# Nanobody variants against an EB domain-containing protein from Cucujiformia

Target sequence: MDYSILTLTFCLSITVCAQQLGKINDKCRTVQECGNFGYLCARNRTCQCLHPLYVPNKEGEECVGIIDQKCRYDSHCIEGAFCEGQKICKCKDYLYPNEDGLCSSHS

Starting nanobody, numbered sequentially like the target: QVQLQESGGGLVQAGGSLRLSCAASGISFSDNALAWYRQTPGKQRERIAIITSTGFKFYVDSVKGRFTISRDDAKNTMYLQMNSLIPEDTAVYYCNLIEITETGTKEFWGRGTQVTVSS

Predicted complex (target, then binder):
Amino acid sequence: MDYSILTLTFCLSITVCAQQLGKINDKCRTVQECGNFGYLCARNRTCQCLHPLYVPNKEGEECVGIIDQKCRYDSHCIEGAFCEGQKICKCKDYLYPNEDGLCSSHS
Amino acid sequence: QVQLQESGGGLVQAGGSLRLSCAASGISFSDNALAWYRQTPGKQRERIAIITSTGFKFYVDSVKGRFTISRDDAKNTMYLQMNSLIPEDTAVYYCNLIEITETGTKEFWGRGTQVTVSS
Repeated sequence: MDYSILTLTFCLSITVCAQQLGKINDKCRTVQECGNFGYLCARNRTCQCLHPLYVPNKEGEECVGIIDQKCRYDSHCIEGAFCEGQKICKCKDYLYPNEDGLCSSHS
Repeated sequence: QVQLQESGGGLVQAGGSLRLSCAASGISFSDNALAWYRQTPGKQRERIAIITSTGFKFYVDSVKGRFTISRDDAKNTMYLQMNSLIPEDTAVYYCNLIEITETGTKEFWGRGTQVTVSS
């Protein structure tokens, strides 16, 4: 018996039906099945990052934004960045964006 | 109603230049990423340039150094300056607006403008 279809049909609580959002390479039919900010549902029906504005994090599991990309949490931003005002990725103190939108100690 | 309209395409000799424009109505370019795509017959549409809301620019290798994407958010217009054109640049060029939200990515497309580069 295939329970994966039943799991989708038994999501009864609208406010708690927090669908497990897809990470990089998870299957999708729509972009809404993928994580927050900067995901696409690619032609091969997997969640991918909107490269180069969003790129895989260090673990290769989630998409994170380069500088000036939209975010809610610091974890939505590239290494060396934080989510300023829960809206926009900015480099941490003493780091500066380079021409690729990454944070480095050189301007 | 969101509409994107490309202009500036046409026939040009190899080595020549063209400037494409894309104007929008029903949606603002501010705070959104913008891109140019092109499509040749028998191939899938290829993104060749993308510009972030704050002006970072990225290009595919085949156009780097020859093409420049730019934006003028006050005029709600995007541009593609195309220099040193070669016959392989012959394609339909499409304007693309990329709206990134917490729950998804929405894309809006223009109708396309033909660029033909003769040798």

All structures and binding effects here are inferred by computation, not observed in experiments.

## CDR2 and the target's acidic residues

Will the target be bound less tightly after F56R in the binder?

Result: No, it is predicted to bind more tightly, and this variant becomes the baseline. F56 in CDR2 rests against target E99 and G101. Arginine keeps the G101 contact and hydrogen-bonds to the backbone of target N98 and E99. A long, positive hydrogen-bond donor probably suits this acidic stretch better than a ring, even though binder E102 loses a backbone bond to target F37.

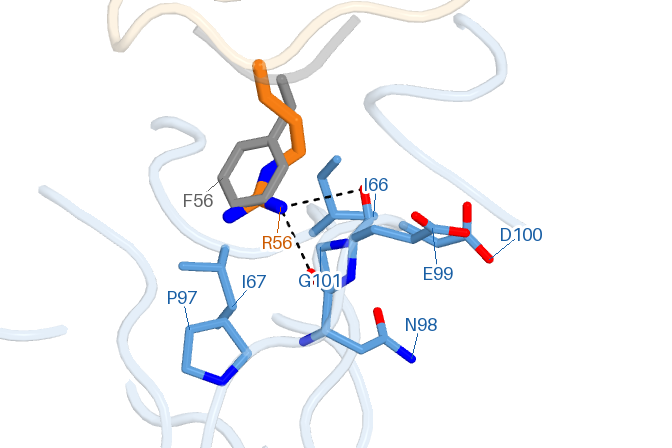
F56R beside target N98, E99 and G101, with the old side chain gray, the new one orange and target residues blue. Dashes in these pictures mark polar contacts in a single prediction; the text goes by what most predictions agree on, which may be fewer bonds.

Do S53A, T54A and T103Q together impair binding?

Result: No, predicted binding improves, and all three join the baseline. Position 54 gives up its hydrogen bond to target D68 but stays against it, while position 53 loses a marginal D68 contact. In CDR3, Q103 only grazes target V31 and Q32, as threonine did. The hydrogen bond seems dispensable, but the contacts do not explain the gain.

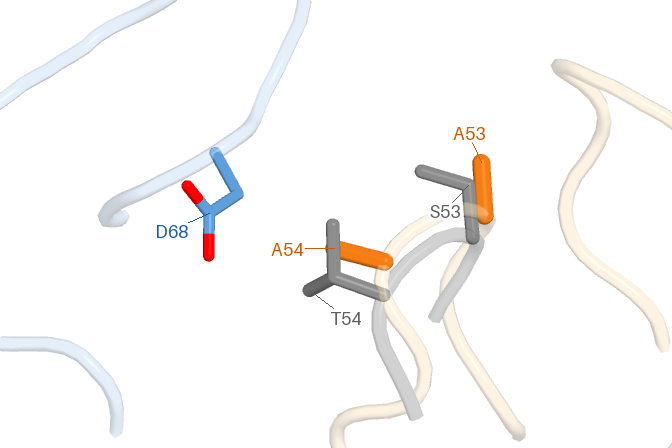
T54A and S53A near target D68.

## The hydrophobic patch and its border

What is the call on I100L: keep, cut or indifferent?

Result: Cut; computed binding worsens. I100 in CDR3 lies against target F37, L50 and Y54, and its backbone hydrogen-bonds to target K70. Leucine retains only Y54 and the backbone bond. Since the two side chains are isomers, shape is the likely cause: moving the branch appears to leave part of this nonpolar patch uncovered.

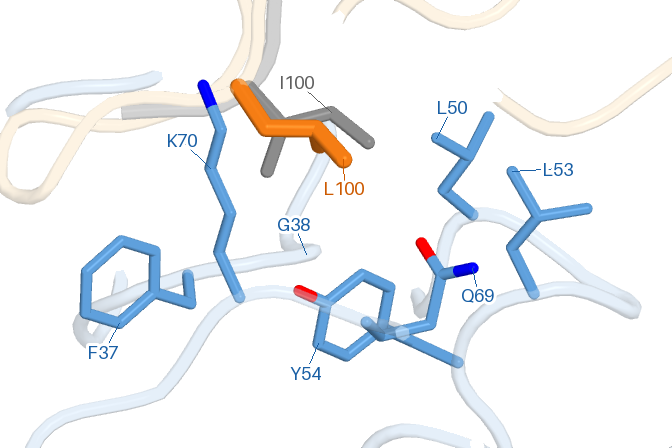
I100L among target F37, L50, Y54 and K70.

Does combining A33Y, I50L and F58L sacrifice binding strength?

Result: Yes, a great deal of predicted strength is lost, so the baseline stands. Y33 in CDR1 adds contacts with target Q69 and K70, including a hydrogen bond to Q69, and binder position 50 still meets target L53. However, F58 in CDR2 spans target P52, L53, I66 and D100, whereas leucine reaches only P52 and L53. Binder R56 also lets go of target N98 and G101. Losing the broad ring may matter, though no change is tested alone.

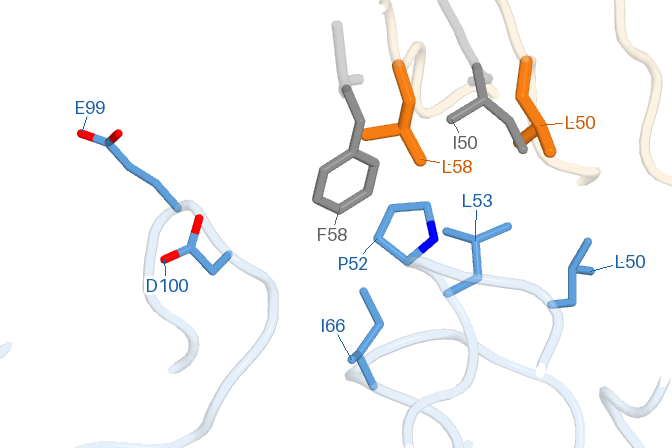
F58L and I50L near target P52, L53, I66 and D100.

Will the target be held less tightly after D31Q, I98T and I100T?

Result: Yes, far less tightly in the model, and the changes are dropped. Q31 in CDR1 loses the backbone hydrogen bond to target K70, as does T100. In CDR3, T98 hardly reaches target L50, and T100 leaves it while keeping F37 and Y54. Smaller, more polar threonines plausibly cover this patch poorly, but the loss belongs to the whole set.

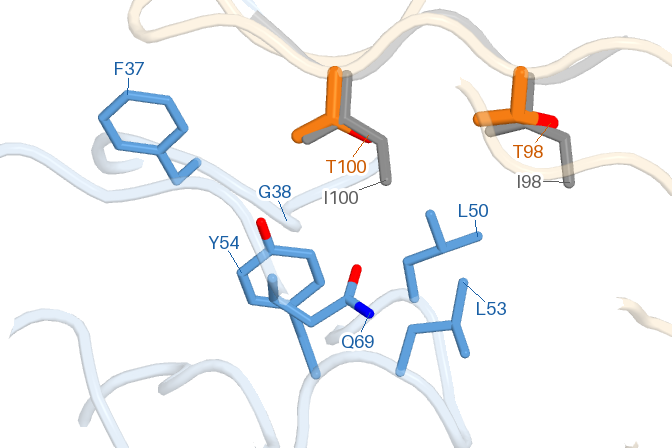
I100T and I98T near target F37, L50 and Y54.

Does E102I impair binding to the target?

Result: No; predicted binding is essentially intact, and the baseline keeps glutamate. E102 in CDR3 forms a salt bridge with target R72, touches N36 and F37, and bonds to N36 through its backbone. Isoleucine preserves that bond and lies against the same residues. Nonpolar contact apparently can substitute for the charge pair.

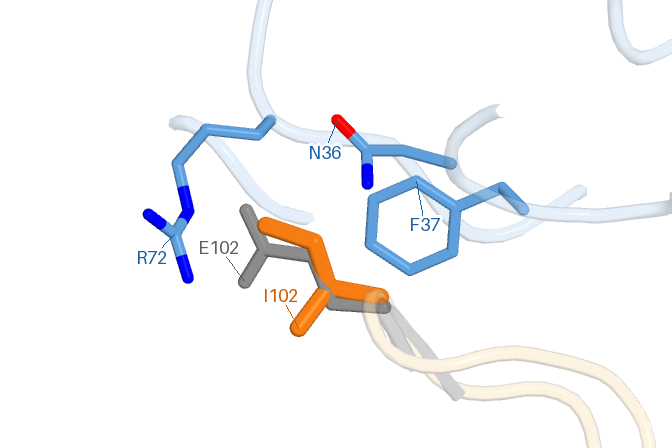
E102I beside target N36, F37 and R72.

Keep, cut or indifferent: what is the call on F58V, I98L and T105V?

Result: Cut; modelled binding worsens. V58 retains only target P52, while L98 still meets target L50. In CDR3, T105 touches target L40 and hydrogen-bonds to the Y39 backbone. Valine there spreads across target G38, Y39, L40 and L50, bonding to Y39 through its own backbone. These gains may be outweighed by the surface abandoned at position 58.

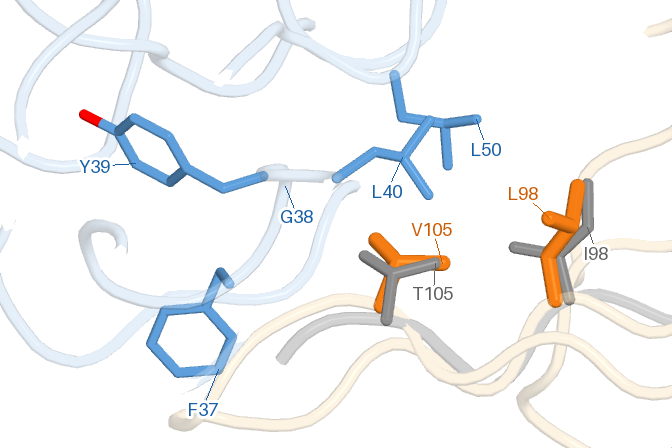
T105V and I98L near target G38, Y39, L40 and L50.

Does I100F sacrifice binding strength?

Result: No, predicted strength is roughly preserved, and isoleucine stays. The ring gives up target F37 but keeps L50, Y54 and the backbone bond to K70, and adds G38 and L53. Compared with leucine, this suggests that broad coverage of the patch, including target L50, matters more than touching F37.

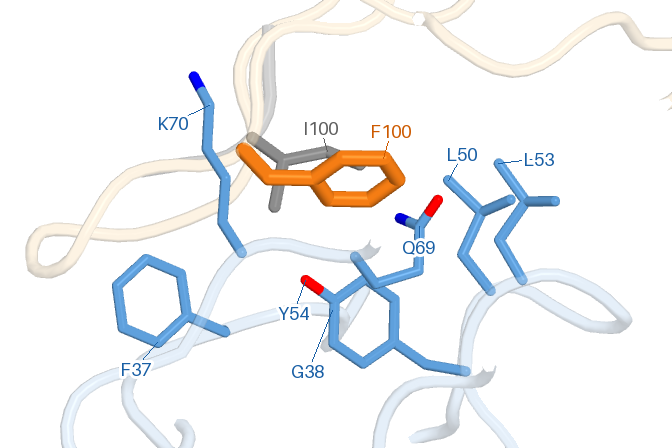
I100F among target G38, L50, L53 and Y54.

## Across the three CDRs

Will the target be bound less tightly after D31R, I50Q and R56K?

Result: Yes, predicted binding is much weaker, and the variant is discarded. The model cannot place this binder reliably, so its contacts cannot be read. Chemically, R31 brings positive charge near target K70, Q50 puts a polar group by target L53, and K56 offers fewer hydrogen-bond donors than arginine. Any of these could contribute.

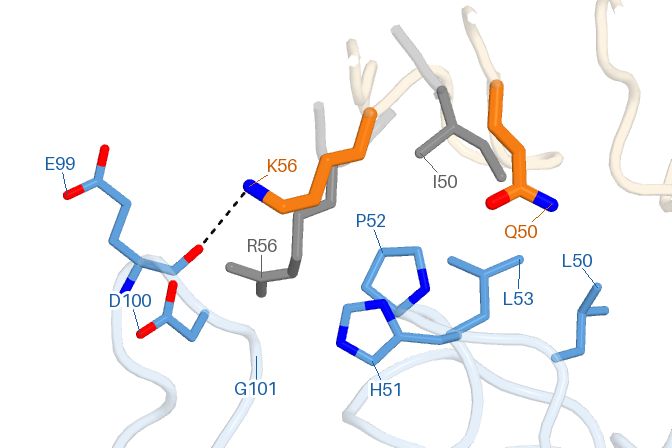
R56K and I50Q with target P52, L53, E99 and G101.

Does G104L impair binding?

Result: No; computed binding is about level, and glycine remains. G104 in CDR3 just brushes target V31, whereas leucine settles against Q32 in the same helix. Binder I50 gains target P52, but binder E102 loses its backbone bond to target N36, so gains and losses may cancel.

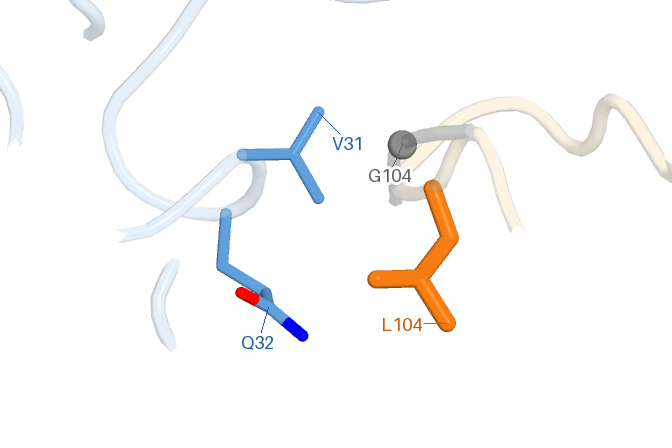
G104L beside target V31 and Q32.

What is the call on S28A: keep, cut or indifferent?

Result: Indifferent; predicted binding is flat, and the baseline is unchanged. Neither residue at this CDR1 position touches the target consistently, so removing the hydroxyl probably costs the interface nothing.

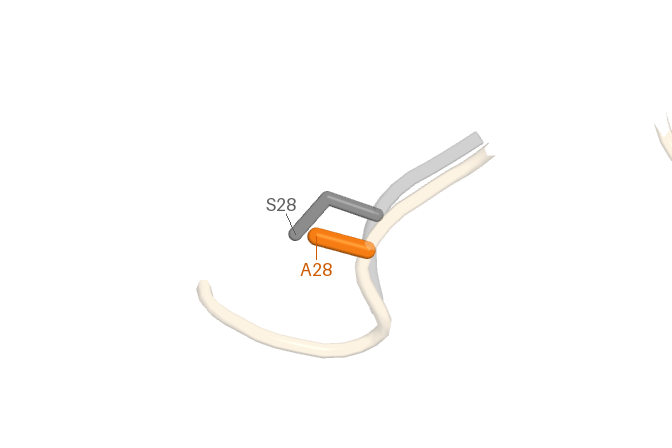
S28A, with no target residue near enough to draw.

## CDR2 and CDR3 around target L50 to Y54

Do I50Y, T52S and I98V sacrifice binding strength?

Result: Yes, predicted strength falls steeply, and the set is rejected. Y50 extends from target L53 to L50 and P52, while S52 keeps target L53 and V98 keeps target L50. Binder R56 trades its bond to the target E99 backbone for a salt bridge with D68. The contacts do not explain the loss, although tyrosine might crowd a space that suits isoleucine.

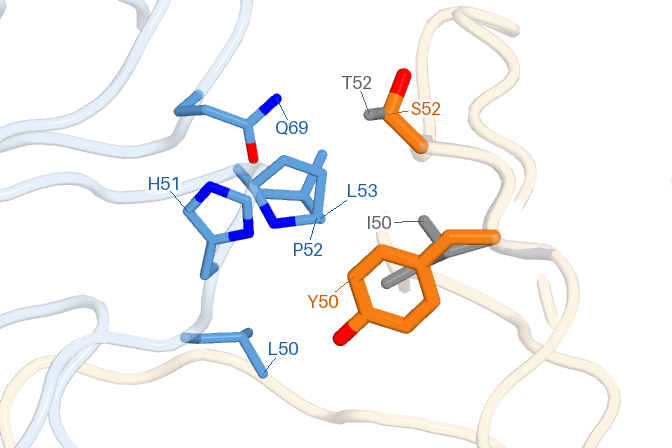
I50Y and T52S near target L50, P52 and L53.

Will the target be held less tightly after T52V, F58L and I100L?

Result: Yes, much less tightly by prediction, so the baseline holds. V52 still meets target L53, but L58 loses L53 and I66, and L100 again loses target F37 and L50. Binder R56 again swaps target E99 for D68. I100L is unfavorable alone, and reduced coverage at position 58 may compound it.

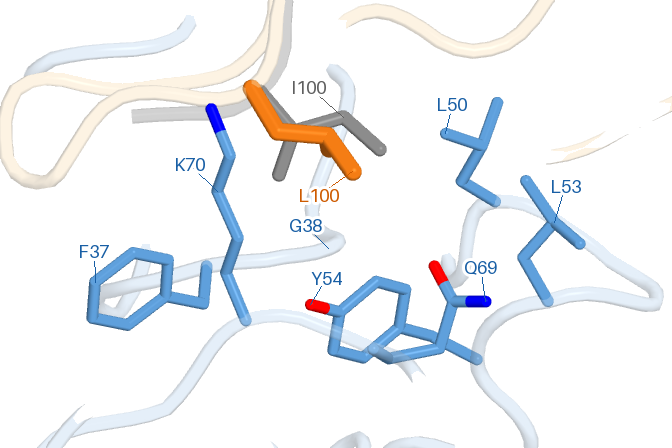
I100L within this combination, near target F37, L50 and Y54.

Do T52I, I98L and I100A impair binding?

Result: Yes, modelled binding is severely impaired, and none is retained. I52 and L98 keep their partners, target L53 and L50. A100 retains only its backbone bond to target K70, and binder E102 detaches from target N36. A methyl group is probably too small for the F37, L50 and Y54 patch, though the other changes may contribute.

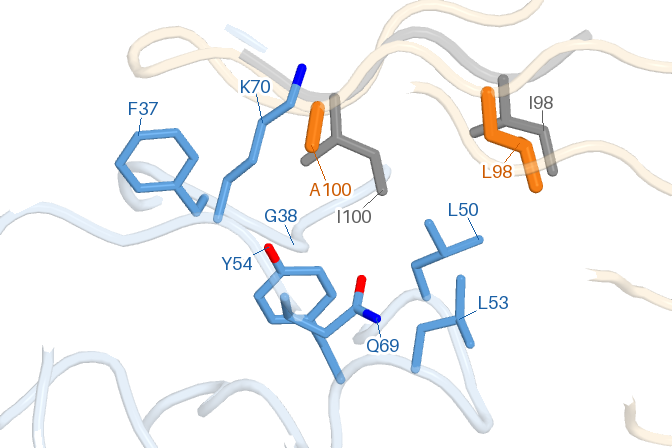
I100A and I98L near target F37, L50 and Y54.

Keep, cut or indifferent: what about T52S, F58L and E102S?

Result: Cut; predicted binding worsens sharply. S52 stays on target L53, but L58 holds only P52. S102 keeps target F37 and the backbone bond to N36, yet loses R72. Unlike isoleucine, serine offers little surface to replace the salt bridge, so shrinking both 58 and 102 plausibly contributes.

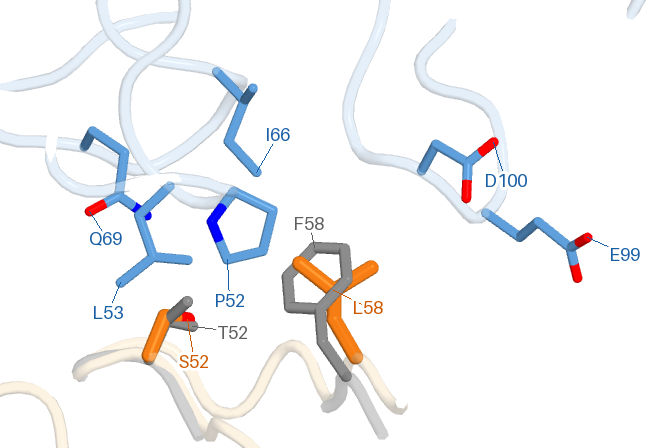
F58L and T52S near target P52, L53 and I66.

## CDR3 along target N36 to L40

Does E102Y sacrifice binding strength?

Result: No, computed strength is about the same, and glutamate stays. Tyrosine lies against target N36, F37 and R72, keeping the backbone bond to N36 and adding a further hydrogen bond to it. As with isoleucine, contact surface seems to compensate for the missing charge.

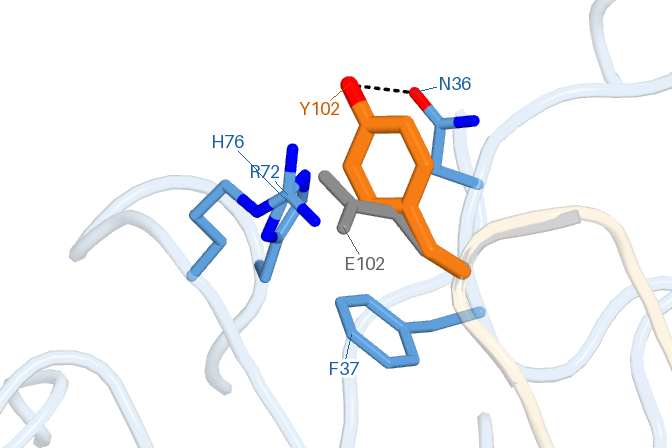
E102Y beside target N36, F37 and R72.

Will the target be bound less tightly after F29I, T52S and T105I?

Result: No, tighter binding is predicted, and this becomes the baseline. Position 29 in CDR1 remains clear of the target, and S52 keeps target L53. I105 exchanges target L40 and the Y39 hydrogen bond for G38 and L50, which may extend the nonpolar interface. Binder R56 swaps its bond to target E99 for the D68 salt bridge, but that shift and T52S both also occur in much weaker variants. No single change can take the credit.

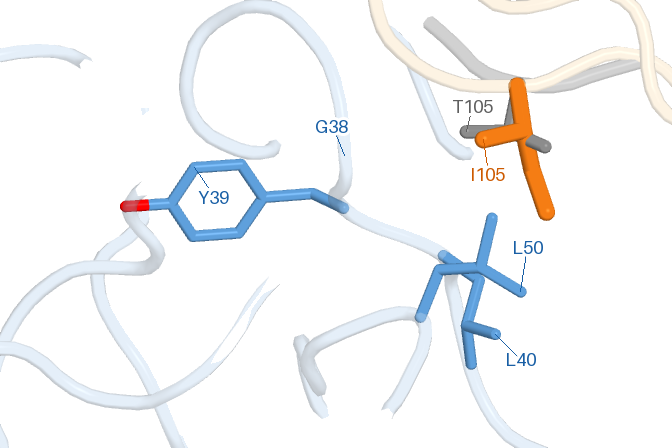
T105I near target G38, Y39, L40 and L50.

Does T101G impair binding?

Result: No; predicted binding is largely intact, and threonine is retained. T101 in CDR3 forms a backbone-to-backbone hydrogen bond with target F37, which glycine only skims. That bond appears to add little on its own.

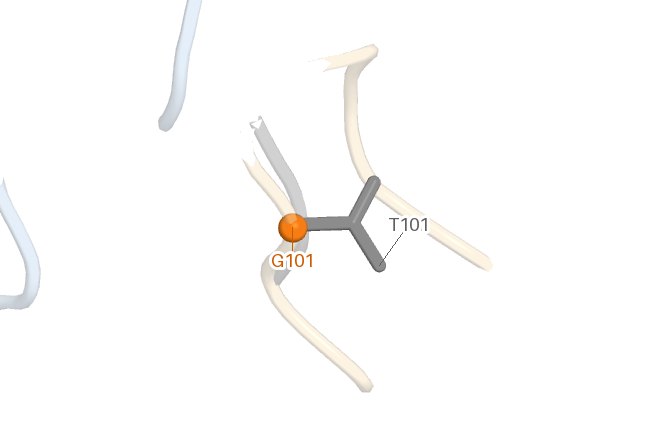
T101G, with no target residue within drawing range.

## What this target wants

The best design carries F29I, T52S, S53A, T54A, F56R, T103Q and T105I. It is predicted to bind far better than the start, with a confidently modelled interface.

Final sequence: QVQLQESGGGLVQAGGSLRLSCAASGISISDNALAWYRQTPGKQRERIAIISAAGRKFYVDSVKGRFTISRDDAKNTMYLQMNSLIPEDTAVYYCNLIEITEQGIKEFWGRGTQVTVSS

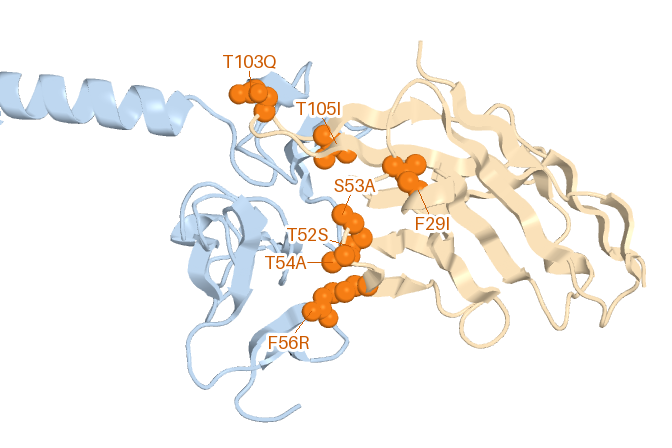
The final complex, with the target pale blue, the binder pale orange and side chains that differ from the start as orange spheres.

The predictions favor broad nonpolar coverage of target F37, L50, P52, L53, Y54 and I66. Binder position 100 does best with isoleucine or phenylalanine. F58, I50 and I98 also look worth keeping, though that evidence comes only from combined changes. Isoleucine at 105 fits beside target L50.

At the polar border, the predictions favor arginine at binder 56, within reach of target D68 and the N98 backbone. Position 102 accepts glutamate, isoleucine or tyrosine, each reaching target R72. The best design also retains backbone bonds from binder 31 and 100 to target K70, and a bond from framework R47 to the target H51 backbone.

Binder positions 28, 101 and 104 tolerate the changes tried. Avoid leucine at 100, and be wary of smaller or polar residues at 58, 98 and 100. Extra contacts alone do not guarantee better predicted binding, especially when the hydrophobic patch is left uncovered.